Editing a minibinder against a beta-ketoacyl synthase N-terminal domain-containing protein

The target is a beta-ketoacyl synthase N-terminal domain-containing protein from Paenibacillus, possibly just one domain of it.

Target sequence: MKTELTFNVLYSGTRSGGENQSLVDIAIAQMEANRQWLTDLDVLVLCHHANTSHAERNCAKIRRALDLLDTLPLTLGHSGSQAFSHALSLLEWLMSGGEYRRAVCILADEEFGQNGLPLPVQENPLSIIEIMPL

Starting binder: MKRRYRIRIRIKMKPSDGDDDDSDKKKIEITIVEENKEEVYKAYLKVLEEIYENLSKIESVRIRRED

Structure prediction before any mutation:
């Protein structure tokens, strides 16, 4: 059985530790400035290392801000390369049936403390990736 | 007949800032072949980790998995 995926890096940046804006808010701003990324979008994946309630709230925030009511929202609670690999595996499975043809994956490598505030790190990478089957 | 598991990964790197670089040197191909499904997947995850660490330098990636 052959499975083929491609992805294109739409955005890659780093938030410094002194910035007030969350990675999710930065992602929304980037996608608003580049609404062509949202054309024909079947799946939105948020990879965000947060507890379940934070991830669900952030995913809903993204959907409302970008008017993505017809897009399948998915959240993954892992961070870093583990979240990336899990997102690719999930999308490979979803796209194998031919129904889902285009996804955008937001990799927001940010952790939160018990008080709900982001943990202090020097750099927080944010990547936005377009993923498609071939 | 023995079963082989193959993953082919083609990485297209972003162009340099404005230097006169040869764009053909910005492609990387990786082929993983093992008879053990777990070993091919472990190697694949290590490649994905390197891709993740270098997303700022990557334009696109194509992944083909053959089970």
């Amino acid at each position: 059985m052959k499975t083929e995926l491609t992805f294109n890096v739409l955005y890659s940046g780093t938030r410094s530790g002194g910035e007030n804006q969350s990675l999710v808010d930065i992602a929304i701003a980037q996608m608003e400035a580049n609404r062509q990324w949202l054309t024909d979008l079947d799946v939105l994946v948020l990879c965000h290392h947060a507890n379940t309630s934070h991830a669900e709230r952030n995913c809903a925030k993204i959907r409302r801000a970008l008017d993505l009511l017809d897009t399948l929202p998915l959240t993954l609670g892992h961070s870093g390369s583990q979240a990336f690999s899990h997102a690719l595996s999930l999308l490979e499975w979803l796209m194998s049936g031919g129904e889902y043809r285009r996804a955008v994956c937001i990799l927001a490598d940010e952790e939160f403390g018990q008080n709900g505030l982001p943990l202090p790190v020097q750099e927080n990478p944010l990547s936005i990736i377009e993923i498609m089957p071939l | 007949m023995k079963r082989r598991y193959r993953i082919r990964i083609r990485i297209k790197m972003k162009p340099s800032d404005g230097d006169d670089d040869d764009s053909d040197k910005k492609k990387i191909e990786i082929t993983i072949v093992e008879e053990n499904k777990e070993e091919v997947y472990k190697a694949y995850l290590k490649v994905l980790e390197e891709i993740y660490e270098n997303l700022s330098k990557i334009e696109s990636v194509r992944i083909r998995r053959e089970d």

Every structure and outcome here is a computational prediction, not a measurement.

Round 1. Q: In the binder's helix, Ile51 rests against target Phe84, while Leu55 grazes target Phe7, Val9, Ser12, Leu107 and Ser127. What does Ile51→Tyr/Leu55→Ile do? A: It brings a large predicted loss, with no reliable placement on the target. Tyrosine may crowd Phe84, or beta-branched isoleucine may suit the helix less well. The starting design remains the incumbent, the best so far.

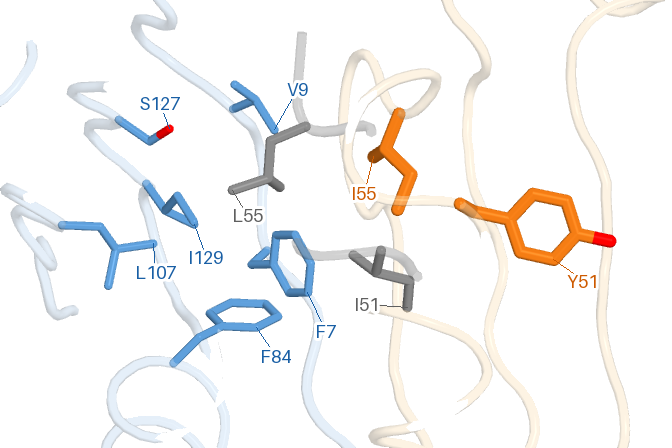
Ile51→Tyr/Leu55→Ile overlaid on the earlier pose near target Phe7, Phe84 and Leu107, with old side chains gray, new ones orange and target residues blue. Only one of the repeated predictions is pictured each time, with dashes for its possible hydrogen bonds; the discussion ignores those that don't recur across predictions.

Round 2. Q: On the binder's strand, Val61 touches target Phe7 and pairs with its backbone, and Glu66 lies against target Lys2. How does Val61→Phe/Glu66→Leu fare? A: It ranks lower and is dropped. Its position on the target is uncertain. Removing a negative charge beside Lys2 could hurt, but the ring's effect cannot be separated from that.

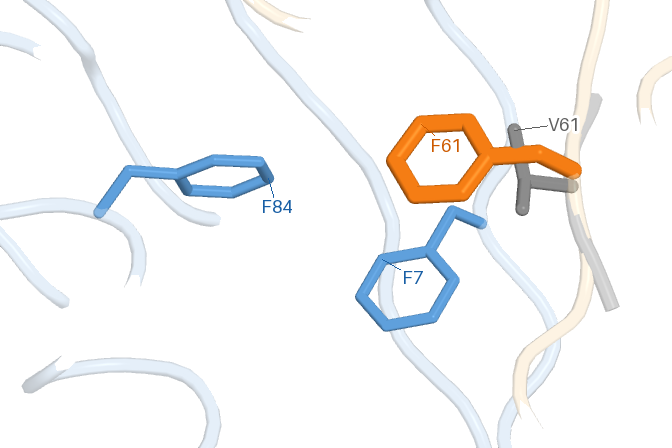
Val61→Phe beside target Phe7 and Phe84.

Round 3. Q: The binder's helical Tyr52 contacts target Gly80, Ser81, Phe84 and Leu107 and hydrogen-bonds to Asp109. With binder Glu66 still beside target Lys2, what follows from Tyr52→Met/Glu66→Gln? A: The pair is computed to be strongly unfavorable, and no dependable complex emerges. Methionine has neither the ring nor the hydroxyl, a plausible cause, although glutamine also removes a charge.

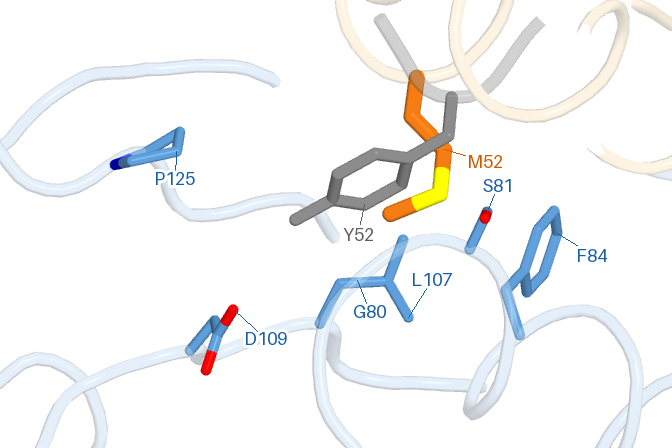
Tyr52→Met among target Gly80, Ser81, Phe84, Leu107 and Asp109.

Round 4. Q: Binder Glu49 meets target Ser81 from the helix, and binder Leu55 skims a largely nonpolar patch. What happens with Glu49→Asp/Leu55→Arg? A: The variant ranks far lower, with its docking unresolved. Arginine may bring charge too close to target Val9 and Leu107, while aspartate shortens the reach toward Ser81 and is a poorer helix former.

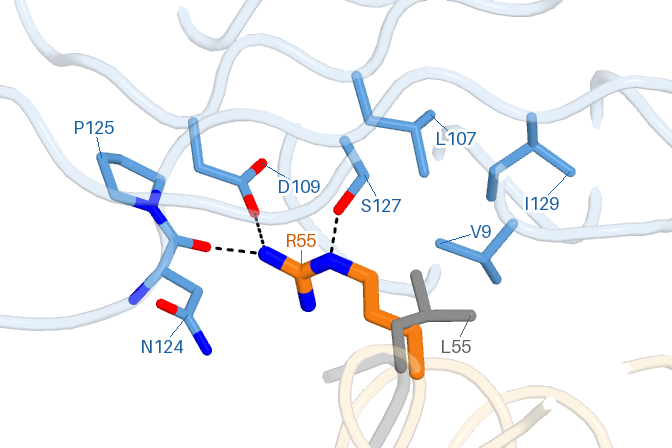
Leu55→Arg near target Val9, Leu107, Asp109 and Ile129.

Round 5. Q: Binder Ile51 and Tyr52 both lean on target Phe84. What is the effect of Ile51→Thr/Tyr52→Glu? A: A large loss is predicted, and the model cannot settle on an arrangement. Both replacements offer less nonpolar surface to Phe84, and glutamate might repel target Asp109, the tyrosine's former hydrogen-bond partner.

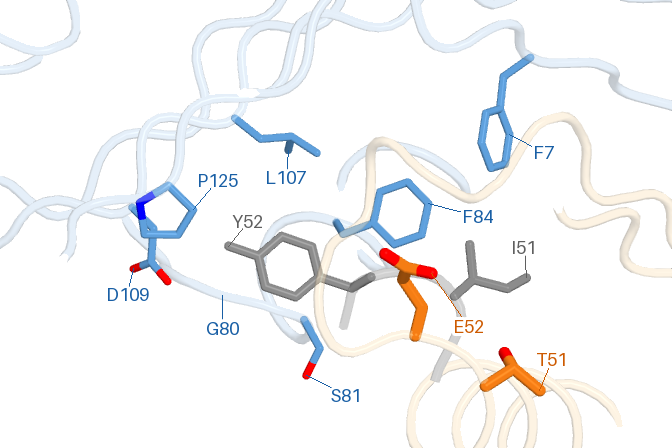
Ile51→Thr/Tyr52→Glu overlaid on the earlier pose near target Phe84, Leu107 and Asp109.

Round 6. Q: The binder's helical Ser56 brushes target Ser12, and Arg64 on its strand forms a salt bridge with target Glu4. How does Ser56→Ala/Arg64→Thr compare? A: It ranks far below the incumbent and yields no trustworthy pose. Threonine suits strands but cannot form the salt bridge, which may matter, as may the loss of serine's hydroxyl.

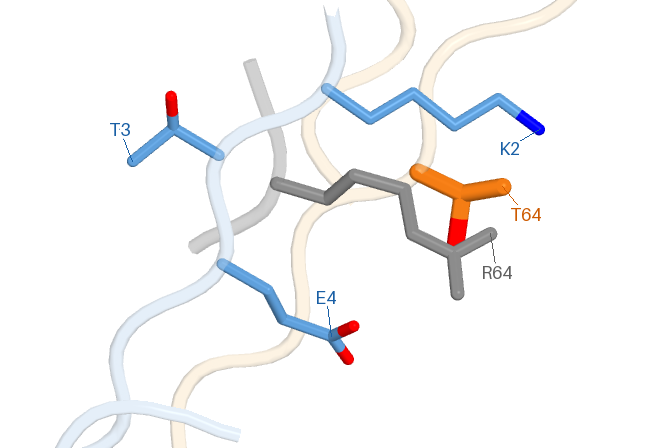
Arg64→Thr overlaid on the earlier pose beside target Lys2, Thr3 and Glu4.

Round 7. Q: Leu45, in the binder's helix, only just reaches target Ser85, while binder Val61 sits against target Phe7. What comes of Leu45→Phe/Val61→Ile? A: The change is computed to be highly unfavorable, leaving the binding mode unclear. The old contacts do not explain so large a drop.

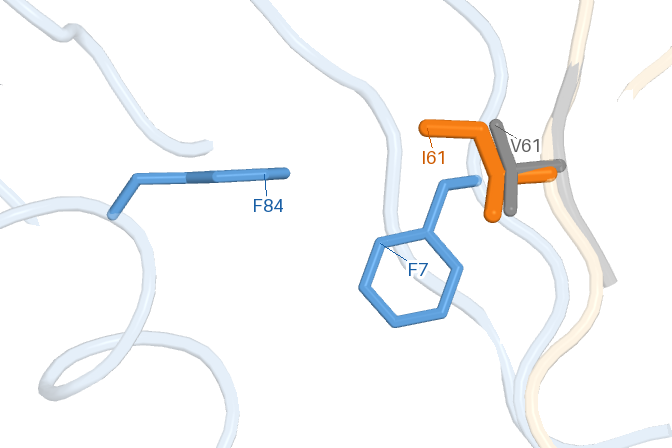
Val61→Ile beside target Phe7 and Phe84.

Round 8. Q: Binder Leu55 lightly touches the patch around target Val9, and binder Arg64 pairs with target Glu4. Where does Leu55→Tyr/Arg64→Asn rank? A: Much lower, again without a reliable complex. Asparagine gives up the charge pair and tends to disfavor strands, and tyrosine may fit poorly where leucine sat. The starting design is still the incumbent.

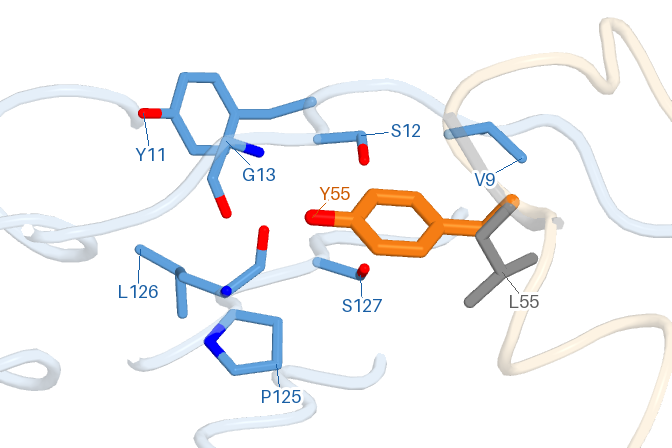
Leu55→Tyr overlaid on the earlier pose near target Val9, Tyr11, Ser12 and Ser127.

Round 9. Q: Binder Val61 contacts target Phe7, and Asp67, at the end of the binder's strand, grazes target Met1. What does Val61→Phe/Asp67→Phe do? A: It gives a predicted gain and becomes the incumbent. Phe61 keeps the backbone pairing and touches both target Phe7 and Phe84, while binder Ile63 gains contact with Phe7. Phe67 merely brushes target Lys2. A ring linking the target's strand and helix is an appealing explanation, but Phe61 also appears in round 2, so the accompanying edit evidently matters.

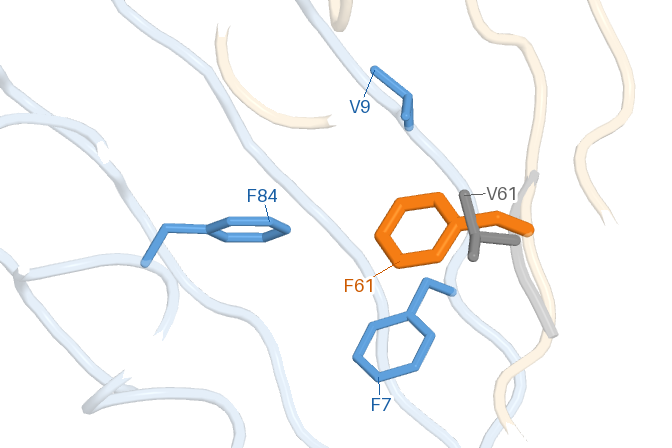
Val61→Phe near target Phe7, Val9 and Phe84.

Round 10. Q: The binder's helical Leu48 nestles against target Phe84, Ser85 and Leu88. Arg62, on its strand, touches target Leu134 and forms a salt bridge with Glu4. How does Leu48→Tyr/Arg62→His fare? A: The predicted loss is large. Tyr48 retains Ser85 and Leu88, but both it and binder Ile51 lose Phe84. His62 leaves Leu134 and trades the salt bridge for a hydrogen bond. Looser helix packing and weaker charge pairing may both contribute.

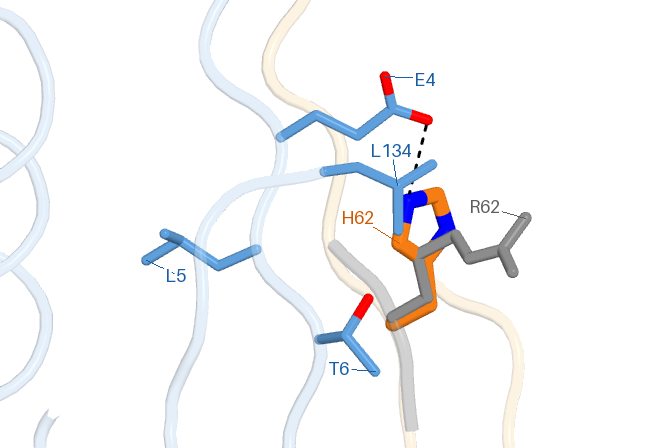
Arg62→His near target Glu4, Thr6 and Leu134.

Round 11. Q: Binder Glu49 lies against target Ser81, and binder Phe67 skims target Lys2. What follows from Glu49→Phe/Phe67→Tyr? A: This pair ranks far lower. Phe49 hardly reaches Ser81, Tyr67 only grazes target Met1, and binder Ile51 loses target Phe84. Neither ring finds much to touch, and the helix may have shifted.

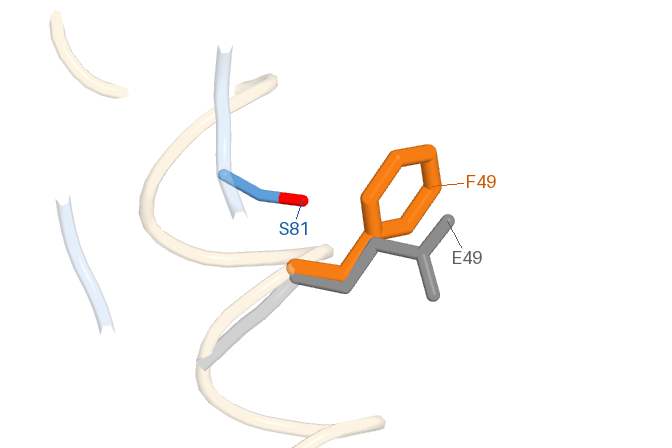
Glu49→Phe beside target Ser81.

Round 12. Q: Binder Leu48 covers target Phe84, Ser85 and Leu88, while binder Phe61 spans target Phe7 and Phe84. What happens with Leu48→Ser/Phe61→Tyr? A: It is computed to be very unfavorable, and the binder cannot be placed with confidence. Serine probably leaves a gap, and tyrosine may push a hydroxyl into nonpolar surroundings.

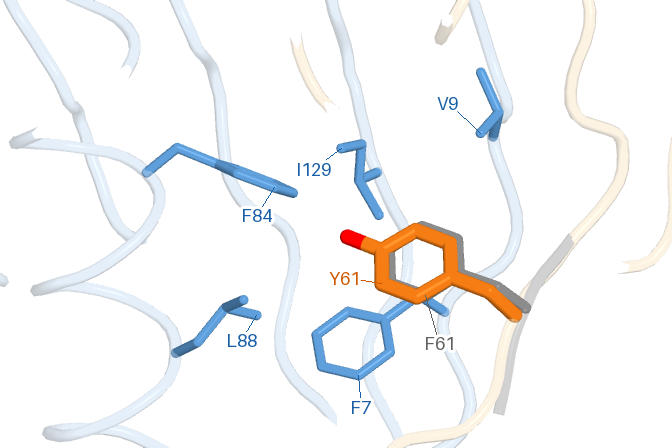
Phe61→Tyr among target Phe7, Val9, Phe84, Leu88 and Ile129.

Round 13. Q: Binder Leu48 and Phe61 share target Phe84 as a partner. What is the effect of Leu48→Gly/Phe61→Leu? A: Another large predicted loss results, with no well-defined complex. Glycine removes a side chain and makes helices less stable, while leucine offers less surface than the ring, so packing likely suffers at both sites.

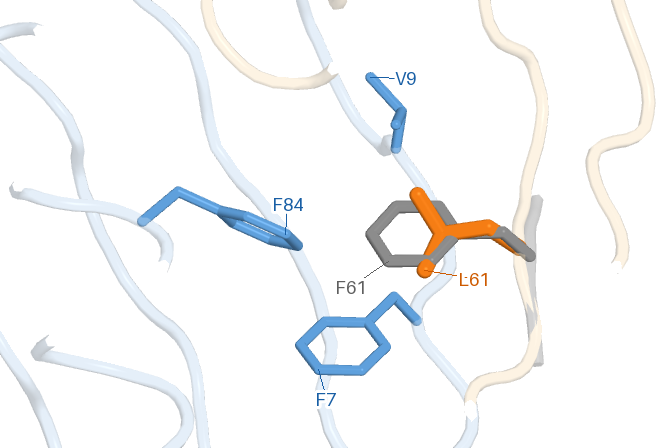
Phe61→Leu near target Phe7, Val9 and Phe84.

Round 14. Q: Binder Phe61 touches target Phe7 and Phe84, and neighboring Arg62 meets target Glu4 and Leu134. How does Phe61→Met/Arg62→His compare? A: It ranks much lower, yet the contacts change little. Met61 keeps the same partners, His62 still touches Leu134 and hydrogen-bonds to Glu4, and binder Arg65 gains a hydrogen bond to target Thr3. The missing salt bridge, as in round 10, or the missing ring could be responsible.

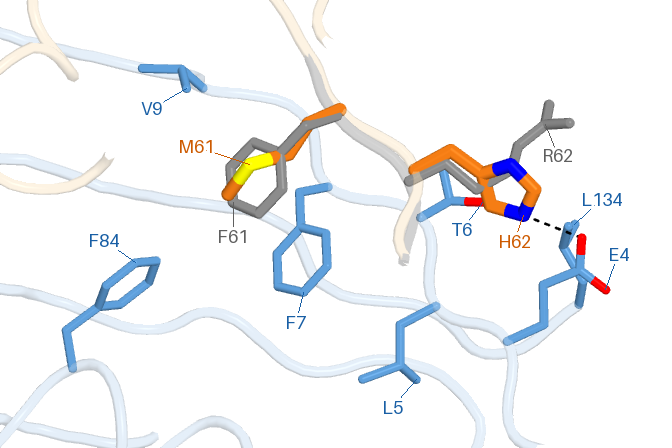
Phe61→Met/Arg62→His near target Glu4, Phe7, Phe84 and Leu134.

Round 15. Q: Binder Phe61 sits between target Phe7 and Phe84. Farther along the strand, Arg65 pairs with the backbone of target Thr3 and forms a salt bridge with Glu92. What comes of Phe61→Leu/Arg65→Gln? A: The prediction is a large loss, with the docking left in doubt. Both side chains shrink, and glutamine gives up the charge pair, perhaps with nothing to compensate.

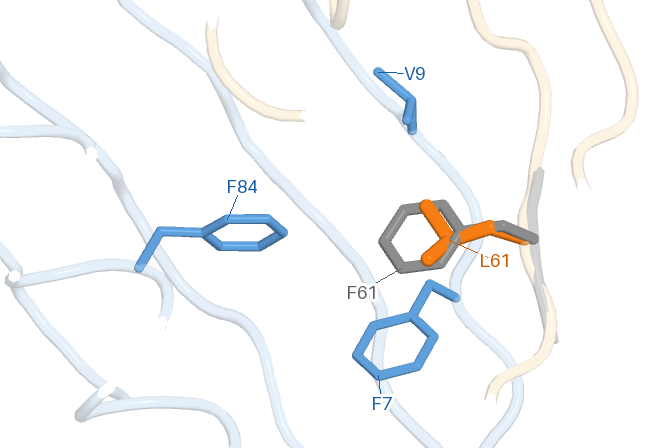
Phe61→Leu beside target Phe7, Val9 and Phe84.

Round 16. Q: With the binder's Phe61 on target Phe7 and Phe84, and its Arg65 on target Thr3 and Glu92, what does Phe61→Trp/Arg65→Trp do? A: It ranks higher and takes over as incumbent. Trp61 keeps its partners and adds target Ile129. Trp65 preserves the backbone pairing and lies against target Thr3, Leu5 and Glu92. The salt bridge disappears, as does a backbone hydrogen bond between binder Ser56 and target Ser12. Broader packing probably outweighs those losses, though neither tryptophan is tested alone.

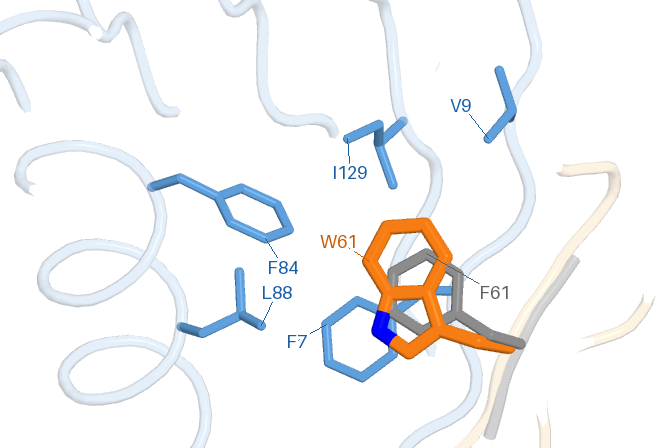
Phe61→Trp among target Phe7, Val9, Phe84, Leu88 and Ile129.

The round 16 design is the overall best. It carries Val61→Trp/Arg65→Trp/Asp67→Phe relative to the start, ranks far higher, and has a confidently predicted interface.

Final binder: MKRRYRIRIRIKMKPSDGDDDDSDKKKIEITIVEENKEEVYKAYLKVLEEIYENLSKIESWRIRWEF

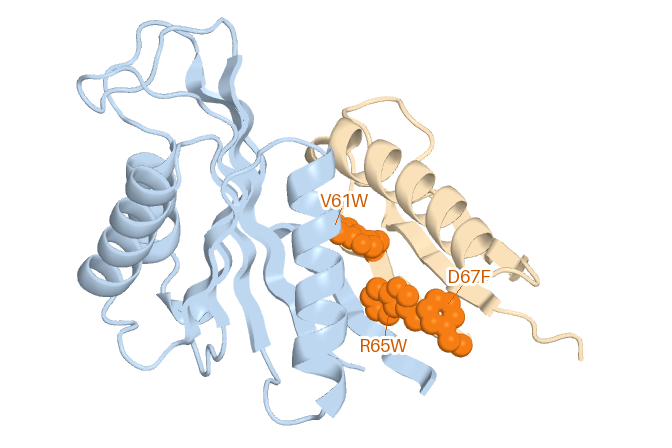
The final complex, with the target pale blue, the binder pale orange and side chains that differ from the start as orange spheres.

What does this target want? Since every round combines edits, preferences at single positions are inferences. The predictions favor a binder strand whose backbone pairs, through positions 59, 61, 63, 65 and 67, with target Val9, Phe7, Leu5, Thr3 and Met1. They favor a large aromatic side chain at 61, reaching target Phe7, Phe84 and Ile129, and tryptophan at 65, across Thr3, Leu5 and Glu92. Arginine is retained at binder positions 62 and 64 beside target Glu4, although in the final model only Arg62 forms the salt bridge, and Arg64 lies near the like charge of target Lys2.

On the binder's helix, the predictions favor aliphatic Leu48 and Ile51 against target Phe84, Leu55 against target Ile129, and Tyr52, with its ring on target Phe84 and Leu107 and its hydroxyl toward Asp109. Binder Tyr41 adds a hydrogen bond to target Ser89. The predictions argue against shrinking these nonpolar helix residues or making them polar, adding rings at 45, 48, 49, 51 or 55, and replacing the arginines beside Glu4 with shorter, neutral side chains.